# Interface mutations in a minibinder against a Nonlabens PrcB-like protein

The target is a protease stability complex PrcB-like protein from Nonlabens, and the sequence used may be a single domain of it.

Target sequence: MKKIILFLFVSIVFVSCNSDDDSTSVPITLISENSLHGNGQEGIIEQNRVITDSVTWNNLIASMDSVNMVSDQFTETIIDFNTYTVIAVFDEVRPSSAYDLEVHIFQNTSNIIVDVNNINFGENEFNIVQQPFYIVKIENSNLPIVFQ

Starting minibinder, 93 residues: SKKVELTEEDKELLKEAMEVIKELREEFPRGTRENKLLKNVTGHLNAIYNQGKGSKEAMKAIKELLEIVKTSKDKEIKVKAAKKILKILLELQ

The predicted pose of the binder on its target:
Amino acid sequence: MKKIILFLFVSIVFVSCNSDDDSTSVPITLISENSLHGNGQEGIIEQNRVITDSVTWNNLIASMDSVNMVSDQFTETIIDFNTYTVIAVFDEVRPSSAYDLEVHIFQNTSNIIVDVNNINFGENEFNIVQQPFYIVKIENSNLPIVFQ
Amino acid sequence: SKKVELTEEDKELLKEAMEVIKELREEFPRGTRENKLLKNVTGHLNAIYNQGKGSKEAMKAIKELLEIVKTSKDKEIKVKAAKKILKILLELQ
């Protein structure tokens, strides 16, 4: 009896698909969904960010713009943080165009959930070094924001 | 090919190309290969626009390919033209 059998103890949870009654859509405003093309020289690690102030927001923009003016393609750069929260998701630097980032945001009674999906198409046509990102704003909420 | 300063006409072409390719991208669901390709095209168009250097041959080729994206009724033909634009942009970088 010296081994922990990491058996599918969590597999029991797979039958709980009846929580849709607790889930609602979160209205989002897309700021930008694209990739950084500076070969990682922007210095932005893989991360999930909740941004609630203009200093933090402007520092992120400055980092994103450190190689190319990526913010030229943003729908907006000045955010009213009294009304809005920015959610920013960055993948790691990827060696090819086969990698994408897909993000869905919804809420239940306890949380705003940011569901982060990394996509790998497998075969690629281009060996492009790139770092996918997804940036939106949502209305401020008292619910905690949780990434999954 | 020798890199030269982009003309104002070249810069306007690159801005138009970004807008046209963004519109084409909206025809493809997020998470698809085509949507990702078109994100890459717009990202590299913006990079070249900001670098301010290209070639006369590259800008002419981009202009001709962009006309195919604008006028074709076949989404597959539009995507093939956008893919060729990306190849040109990568050679400029």

The site spans strands, loops and a helical stretch of the target. It includes acidic side chains (Glu33, Asp72, Asp100, Glu125), other polar groups (Asn34, His37, Gln73) and hydrophobic loop residues (Met69, Phe121, Phe126, Ile128). The binder meets it mainly through helices 2 and 4.

All structures and effects described here are computational predictions and may not reflect real binding. Each variant is made from, and compared with, the best design so far, called the template.

## H44F

The binder's His44, in helix 2, packs against the target's His37 and forms a hydrogen bond with it. With H44F, predicted affinity improves, and the variant becomes the template.

Phe44 gives up the hydrogen bond but stays against His37 and also reaches the target's Ile128. Elsewhere, the binder's Lys83 stops packing on the target's Glu125. A ring appears to suit this spot, although the added contact alone does not establish why the variant gains.

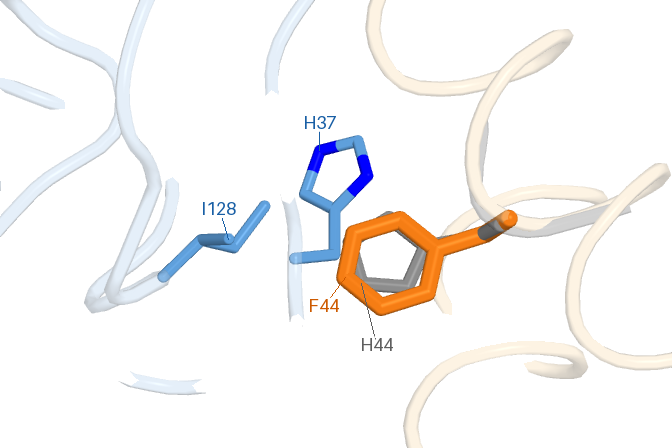
H44F beside the target's His37 and Ile128, with the old side chain in gray, the new one in orange and target residues in blue. Throughout, dashed lines are the polar contacts of just the one model drawn; the description keeps to bonds found in a majority of the models.

## T42P

Thr42, in binder helix 2, is hydrogen-bonded to the target's Asn34. T42P is classified in the prediction as strongly affinity-reducing and is discarded.

The complex cannot be modelled with confidence, so no new contacts can be assigned. Proline lacks both the threonine hydroxyl and a backbone NH, and it probably distorts the helix that carries most of the interface.

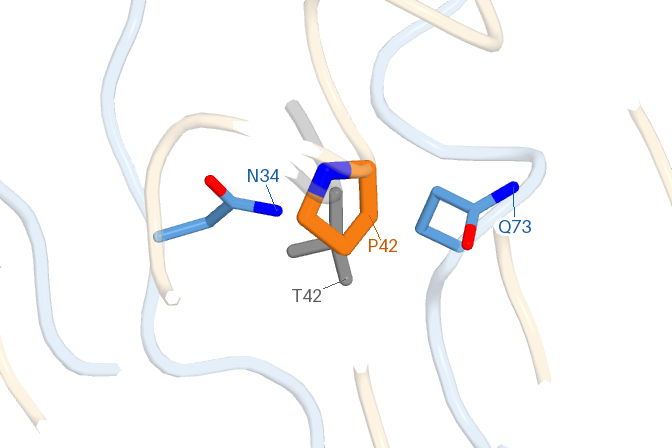
T42P with the target's Asn34 and Gln73.

## T42A

T42A replaces the same hydrogen-bonding threonine with alanine. It is predicted to reduce affinity, and Thr42 stays.

Ala42 only grazes the target's Asn34. The binder's Arg25 gains a salt bridge to the target's Glu33, and binder Lys83 packs on target Glu125 again, but these do not compensate. Since alanine suits helices, the loss likely reflects the missing hydrogen bond, with proline adding a backbone penalty.

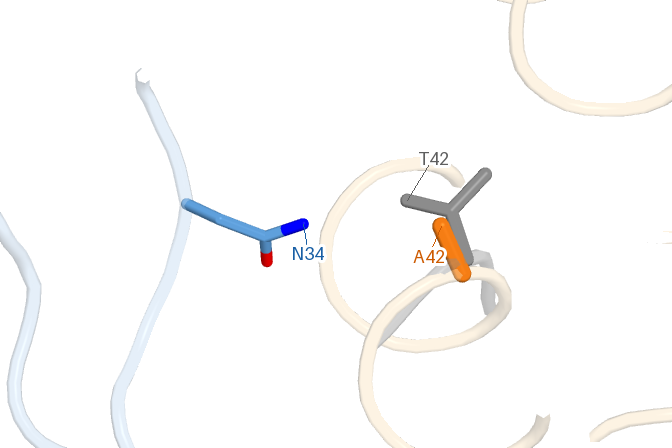
T42A with the target's Asn34.

## N46K

The binder's Asn46, in helix 2, hydrogen-bonds to the target's Met69 backbone and to Gln73, against which it also packs. If N46K is introduced, the target is expected to find the binder a much looser partner, so the template is unchanged.

No reliable binding arrangement emerges. A short amide can both donate and accept hydrogen bonds, whereas lysine only donates and may be too long for this space.

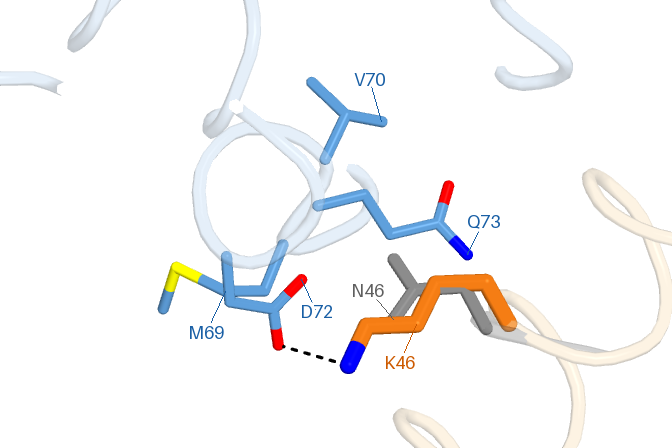
N46K with the target's Met69, Val70, Asp72 and Gln73.

## L37Y

Leu37, in binder helix 2, packs against the target's Phe126. Introducing L37Y lowers computed binding, and the leucine is kept.

Tyr37 retains the Phe126 contact, packs on the target's Ser97 and hydrogen-bonds to the backbone of its Glu125. However, the binder's Lys39 loses a backbone hydrogen bond to the target's Asn34. The larger ring may nudge the helix out of place, costing more than its contacts return.

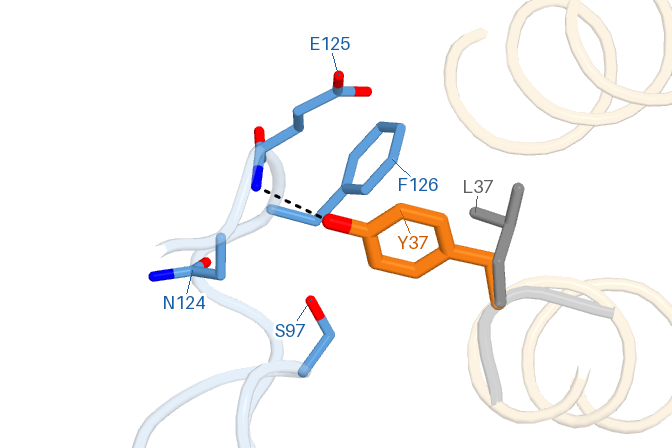
L37Y with the target's Ser97, Asn124, Glu125 and Phe126.

## N50R

The binder's Asn50, further along helix 2, rests on the target's Met69 and hydrogen-bonds to its Asp72. N50R yields a far looser binder in the model and is not carried forward.

The placement of the binder becomes uncertain. Arginine could in principle pair with Asp72, but its bulk plausibly exceeds the room available. As at position 46, a long cation does not substitute for a compact amide.

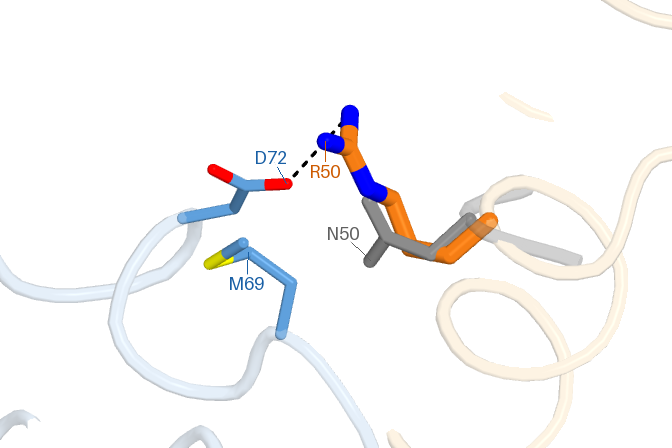
N50R with the target's Met69 and Asp72.

## M18Q

Met18, in binder helix 1, makes only marginal contact with the target's Gln73. With M18Q, predicted affinity is maintained, and the template keeps methionine.

Gln18 forms a hydrogen bond to Gln73. A peripheral bond like this may add little because water can satisfy both amides about as well.

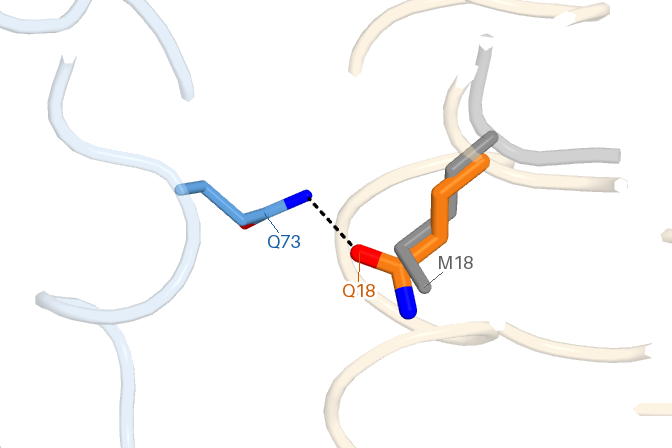
M18Q with the target's Gln73.

## K83M

Lys83, in binder helix 4, forms a salt bridge with the target's Glu125 and packs on its Phe126. The computed classification of K83M is strongly affinity-reducing, and lysine remains.

Met83 preserves the packing but cannot form the salt bridge. The binder's Arg33 also loses its packing on the target's Phe121 and its hydrogen bonds to the backbone of Phe121 and Glu123. Binder Asn40 gains contact with target Ile128, and binder Asn50 with target Asn68 and the Met69 backbone. This redistribution suggests that the charge pair helps hold the target's loop against the binder.

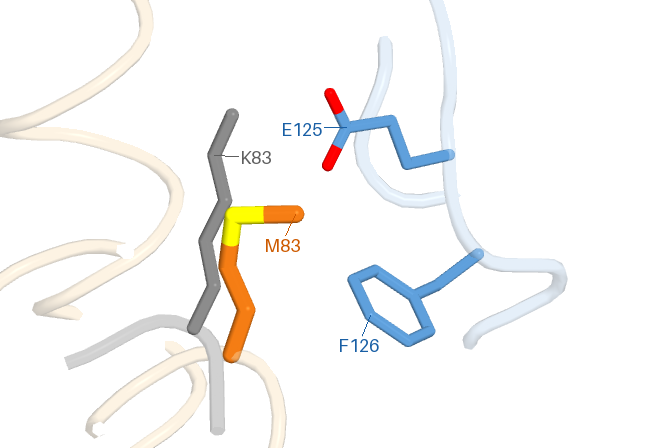
K83M with the target's Glu125 and Phe126.

## N40D and K87E

The binder's Asn40, in helix 2, lightly brushes the target's Asn34, Ser35, His37, Ser97, Ile128 and Gln130. Binder Lys87, in helix 4, packs on the target's Phe126. Together, N40D and K87E are predicted to enhance affinity, and both join H44F in the template.

Asp40 remains only lightly in touch with Ser35, His37 and Ser97, while Glu87 still packs on Phe126. The binder's Arg25 gains a salt bridge to the target's Glu33, and binder Lys36 loses one to target Asp100. These contacts do not clearly explain the gain, and neither mutation can be credited alone.

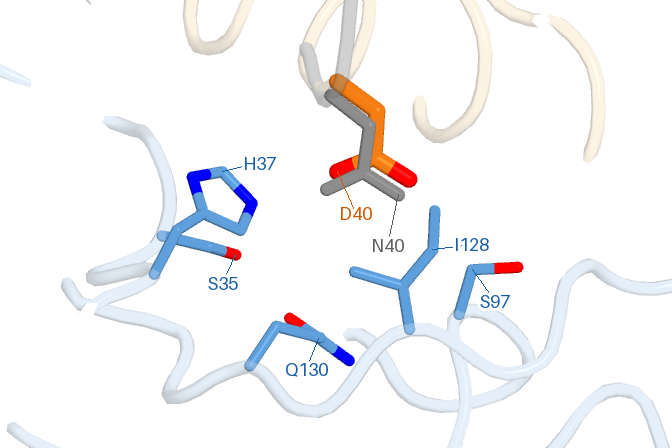
N40D with the target's Ser35, His37, Ser97, Ile128 and Gln130.

## K39Q

Lys39, in binder helix 2, forms salt bridges with the target's Glu33 and Asp100, packs on Glu33 and Asn34, and has a backbone hydrogen bond to Asn34. With K39Q, the target is expected to find the binder a looser partner, so Lys39 is retained.

Gln39 packs on Asn34 and hydrogen-bonds to the target's Ser35 and Asp100. The binder's Arg30 picks up a salt bridge to Asp100 and bonds to the target backbone at Leu101 and Phe133. Meanwhile, binder Arg25 loses its salt bridge to Glu33, and binder Asn46 and Asn50 lose hydrogen bonds to target Gln73 and Asp72, respectively. A neutral amide seems a poor replacement for a cation between acidic groups.

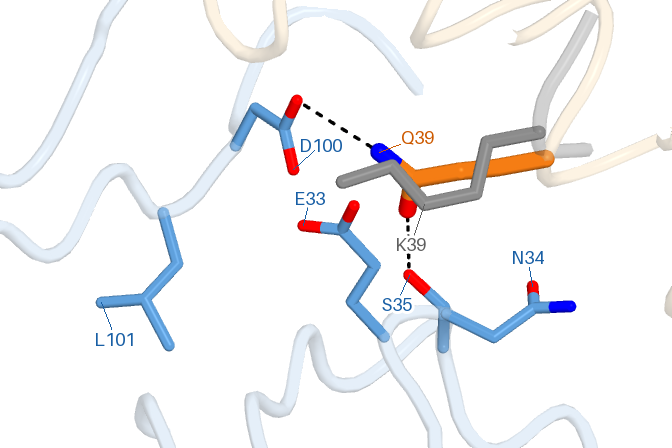
K39Q with the target's Glu33, Asn34, Ser35, Asp100 and Leu101.

## D40V

The binder's Asp40 lies in glancing contact with the target's Ser35, His37 and Ser97. Introducing D40V sharply lowers predicted binding, and aspartate stays.

Val40 packs on the target's Ile128. Binder Lys36 gains salt bridges to target Asp100 and Glu102, and binder Leu37 gains packing on target Phe126. However, hydrogen bonds disappear between binder Lys36 and target Gln130, the binder Lys39 backbone and target Asn34, and binder Asn50 and target Asp72. A branched, nonpolar side chain probably fits this largely polar setting badly and shifts helix 2.

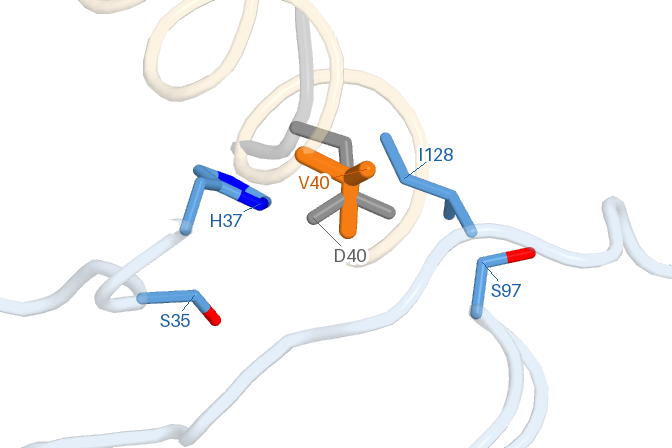
D40V with the target's Ser35, His37, Ser97 and Ile128.

## F44H

The binder's Phe44 packs on the target's His37 and Ile128, and F44H restores the starting residue. The modelled variant is roughly equivalent to the template, which keeps phenylalanine.

His44 again packs on and hydrogen-bonds to His37, without reaching Ile128. The earlier advantage of phenylalanine does not reappear with Asp40 and Glu87 present, so it may be modest or depend on the surrounding sequence.

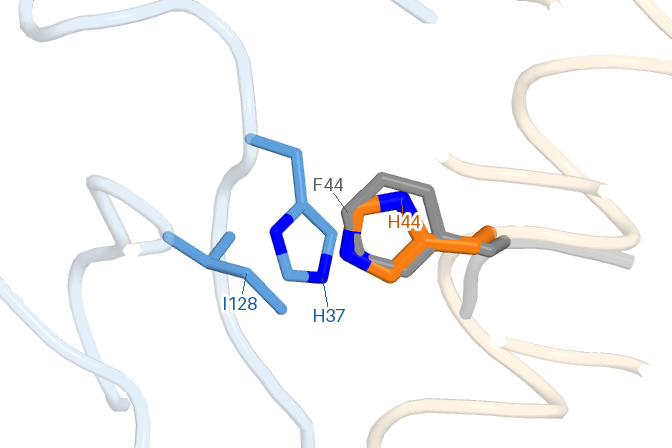
F44H with the target's His37 and Ile128.

## A47I

Ala47, in binder helix 2, scarcely reaches the target's Asn68. With A47I, computed affinity improves, and the mutation enters the template.

Ile47 packs against the target's His37 and Asn68, and the neighboring binder Asn46 gains a hydrogen bond to target Asp72. The larger side chain likely fills space that alanine leaves open and steadies this part of the helix on the target.

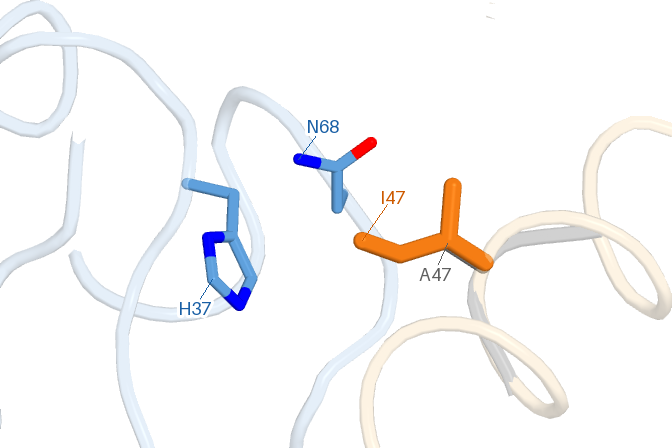
A47I with the target's His37 and Asn68.

## R30K and L90I

Arg30, in a binder loop, packs on the target's Glu33 and forms a salt bridge with it. Binder Leu90, in helix 4, packs on the target's Phe126 and Ile128. The combination of R30K and L90I is classified as affinity-neutral in the prediction, and neither is adopted.

Lys30 keeps the salt bridge without the packing, and Ile90 keeps the same hydrophobic partners. Conserving charge and hydrophobicity appears sufficient, although the separate effects are unknown.

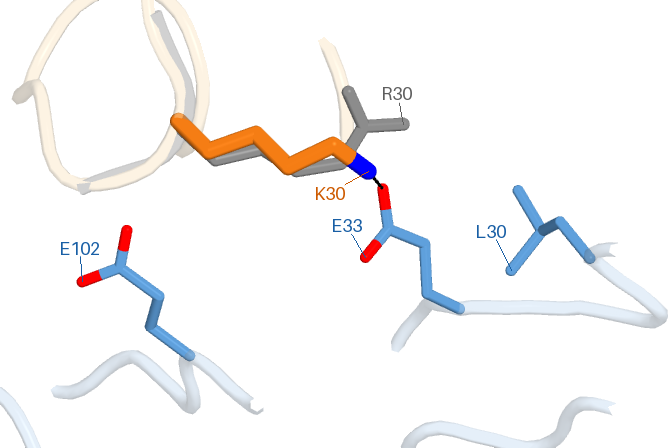
R30K with the target's Leu30, Glu33 and Glu102.

## F44W

F44W enlarges the binder ring that rests on the target's His37 and Ile128. It is predicted to preserve affinity, and Phe44 remains.

Trp44 packs on and hydrogen-bonds to His37 but loses the Ile128 contact. Histidine, phenylalanine and tryptophan all pack on His37, which suggests that this shared contact matters more than the particular ring.

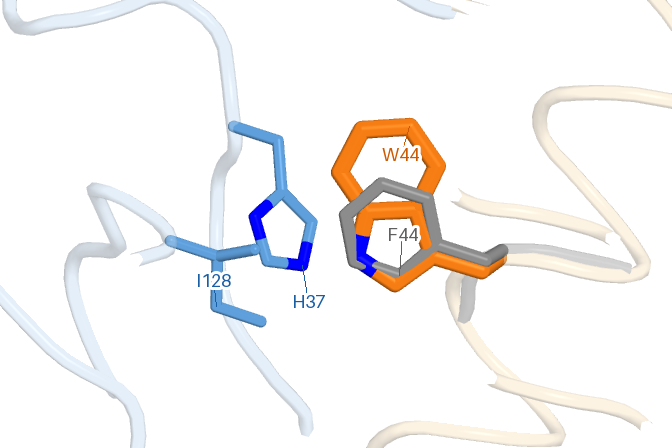
F44W with the target's His37 and Ile128.

## The resulting design

The best design carries N40D, H44F, A47I and K87E. Its interface is modelled confidently, and it is predicted to bind far better than the starting design.

Final sequence: SKKVELTEEDKELLKEAMEVIKELREEFPRGTRENKLLKDVTGFLNIIYNQGKGSKEAMKAIKELLEIVKTSKDKEIKVKAAKKILEILLELQ

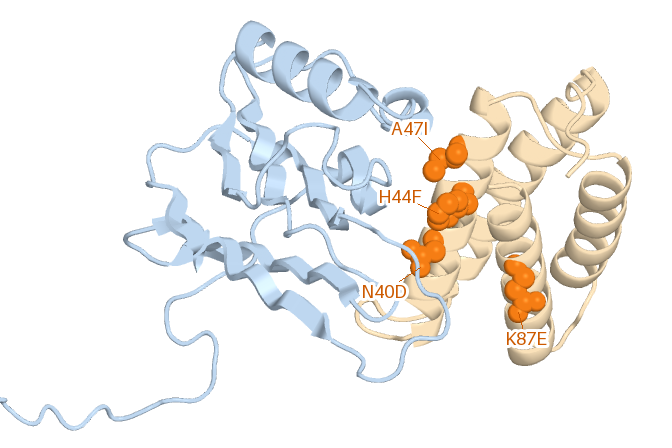
The final complex, with the target in pale blue, the binder in pale orange and side chains that differ from the start as orange spheres.

## What the predictions favor

The predictions favor positive charges placed against specific acidic groups of the target: binder Lys39 at Asp100 and Glu33, and binder Lys83 at Glu125. Binder Arg25 and Arg30 also pair with Glu33, while binder Arg33 and Lys36 pack on the target's Phe121 and make nearby hydrogen bonds. Of these four, only Arg30 is varied, and lysine is tolerated there alongside L90I.

Along binder helix 2, compact polar residues are favored: Thr42 for the target's Asn34, Asn46 and Asn50 for its Met69, Asp72 and Gln73, and aspartate over valine at position 40. Packing comes from a ring at binder position 44 against target His37, and from binder Ile47 against His37 and Asn68. In helix 4, binder Leu86, Glu87 and Leu90 cover the target's Phe126, with Leu90 also reaching Ile128.

The predictions disfavor neutralizing binder Lys39 or Lys83, placing proline or alanine at position 42, long cations at 46 or 50, tyrosine at 37 and valine at 40. Added contacts are not enough when they come at the expense of the existing hydrogen bonds and salt bridges.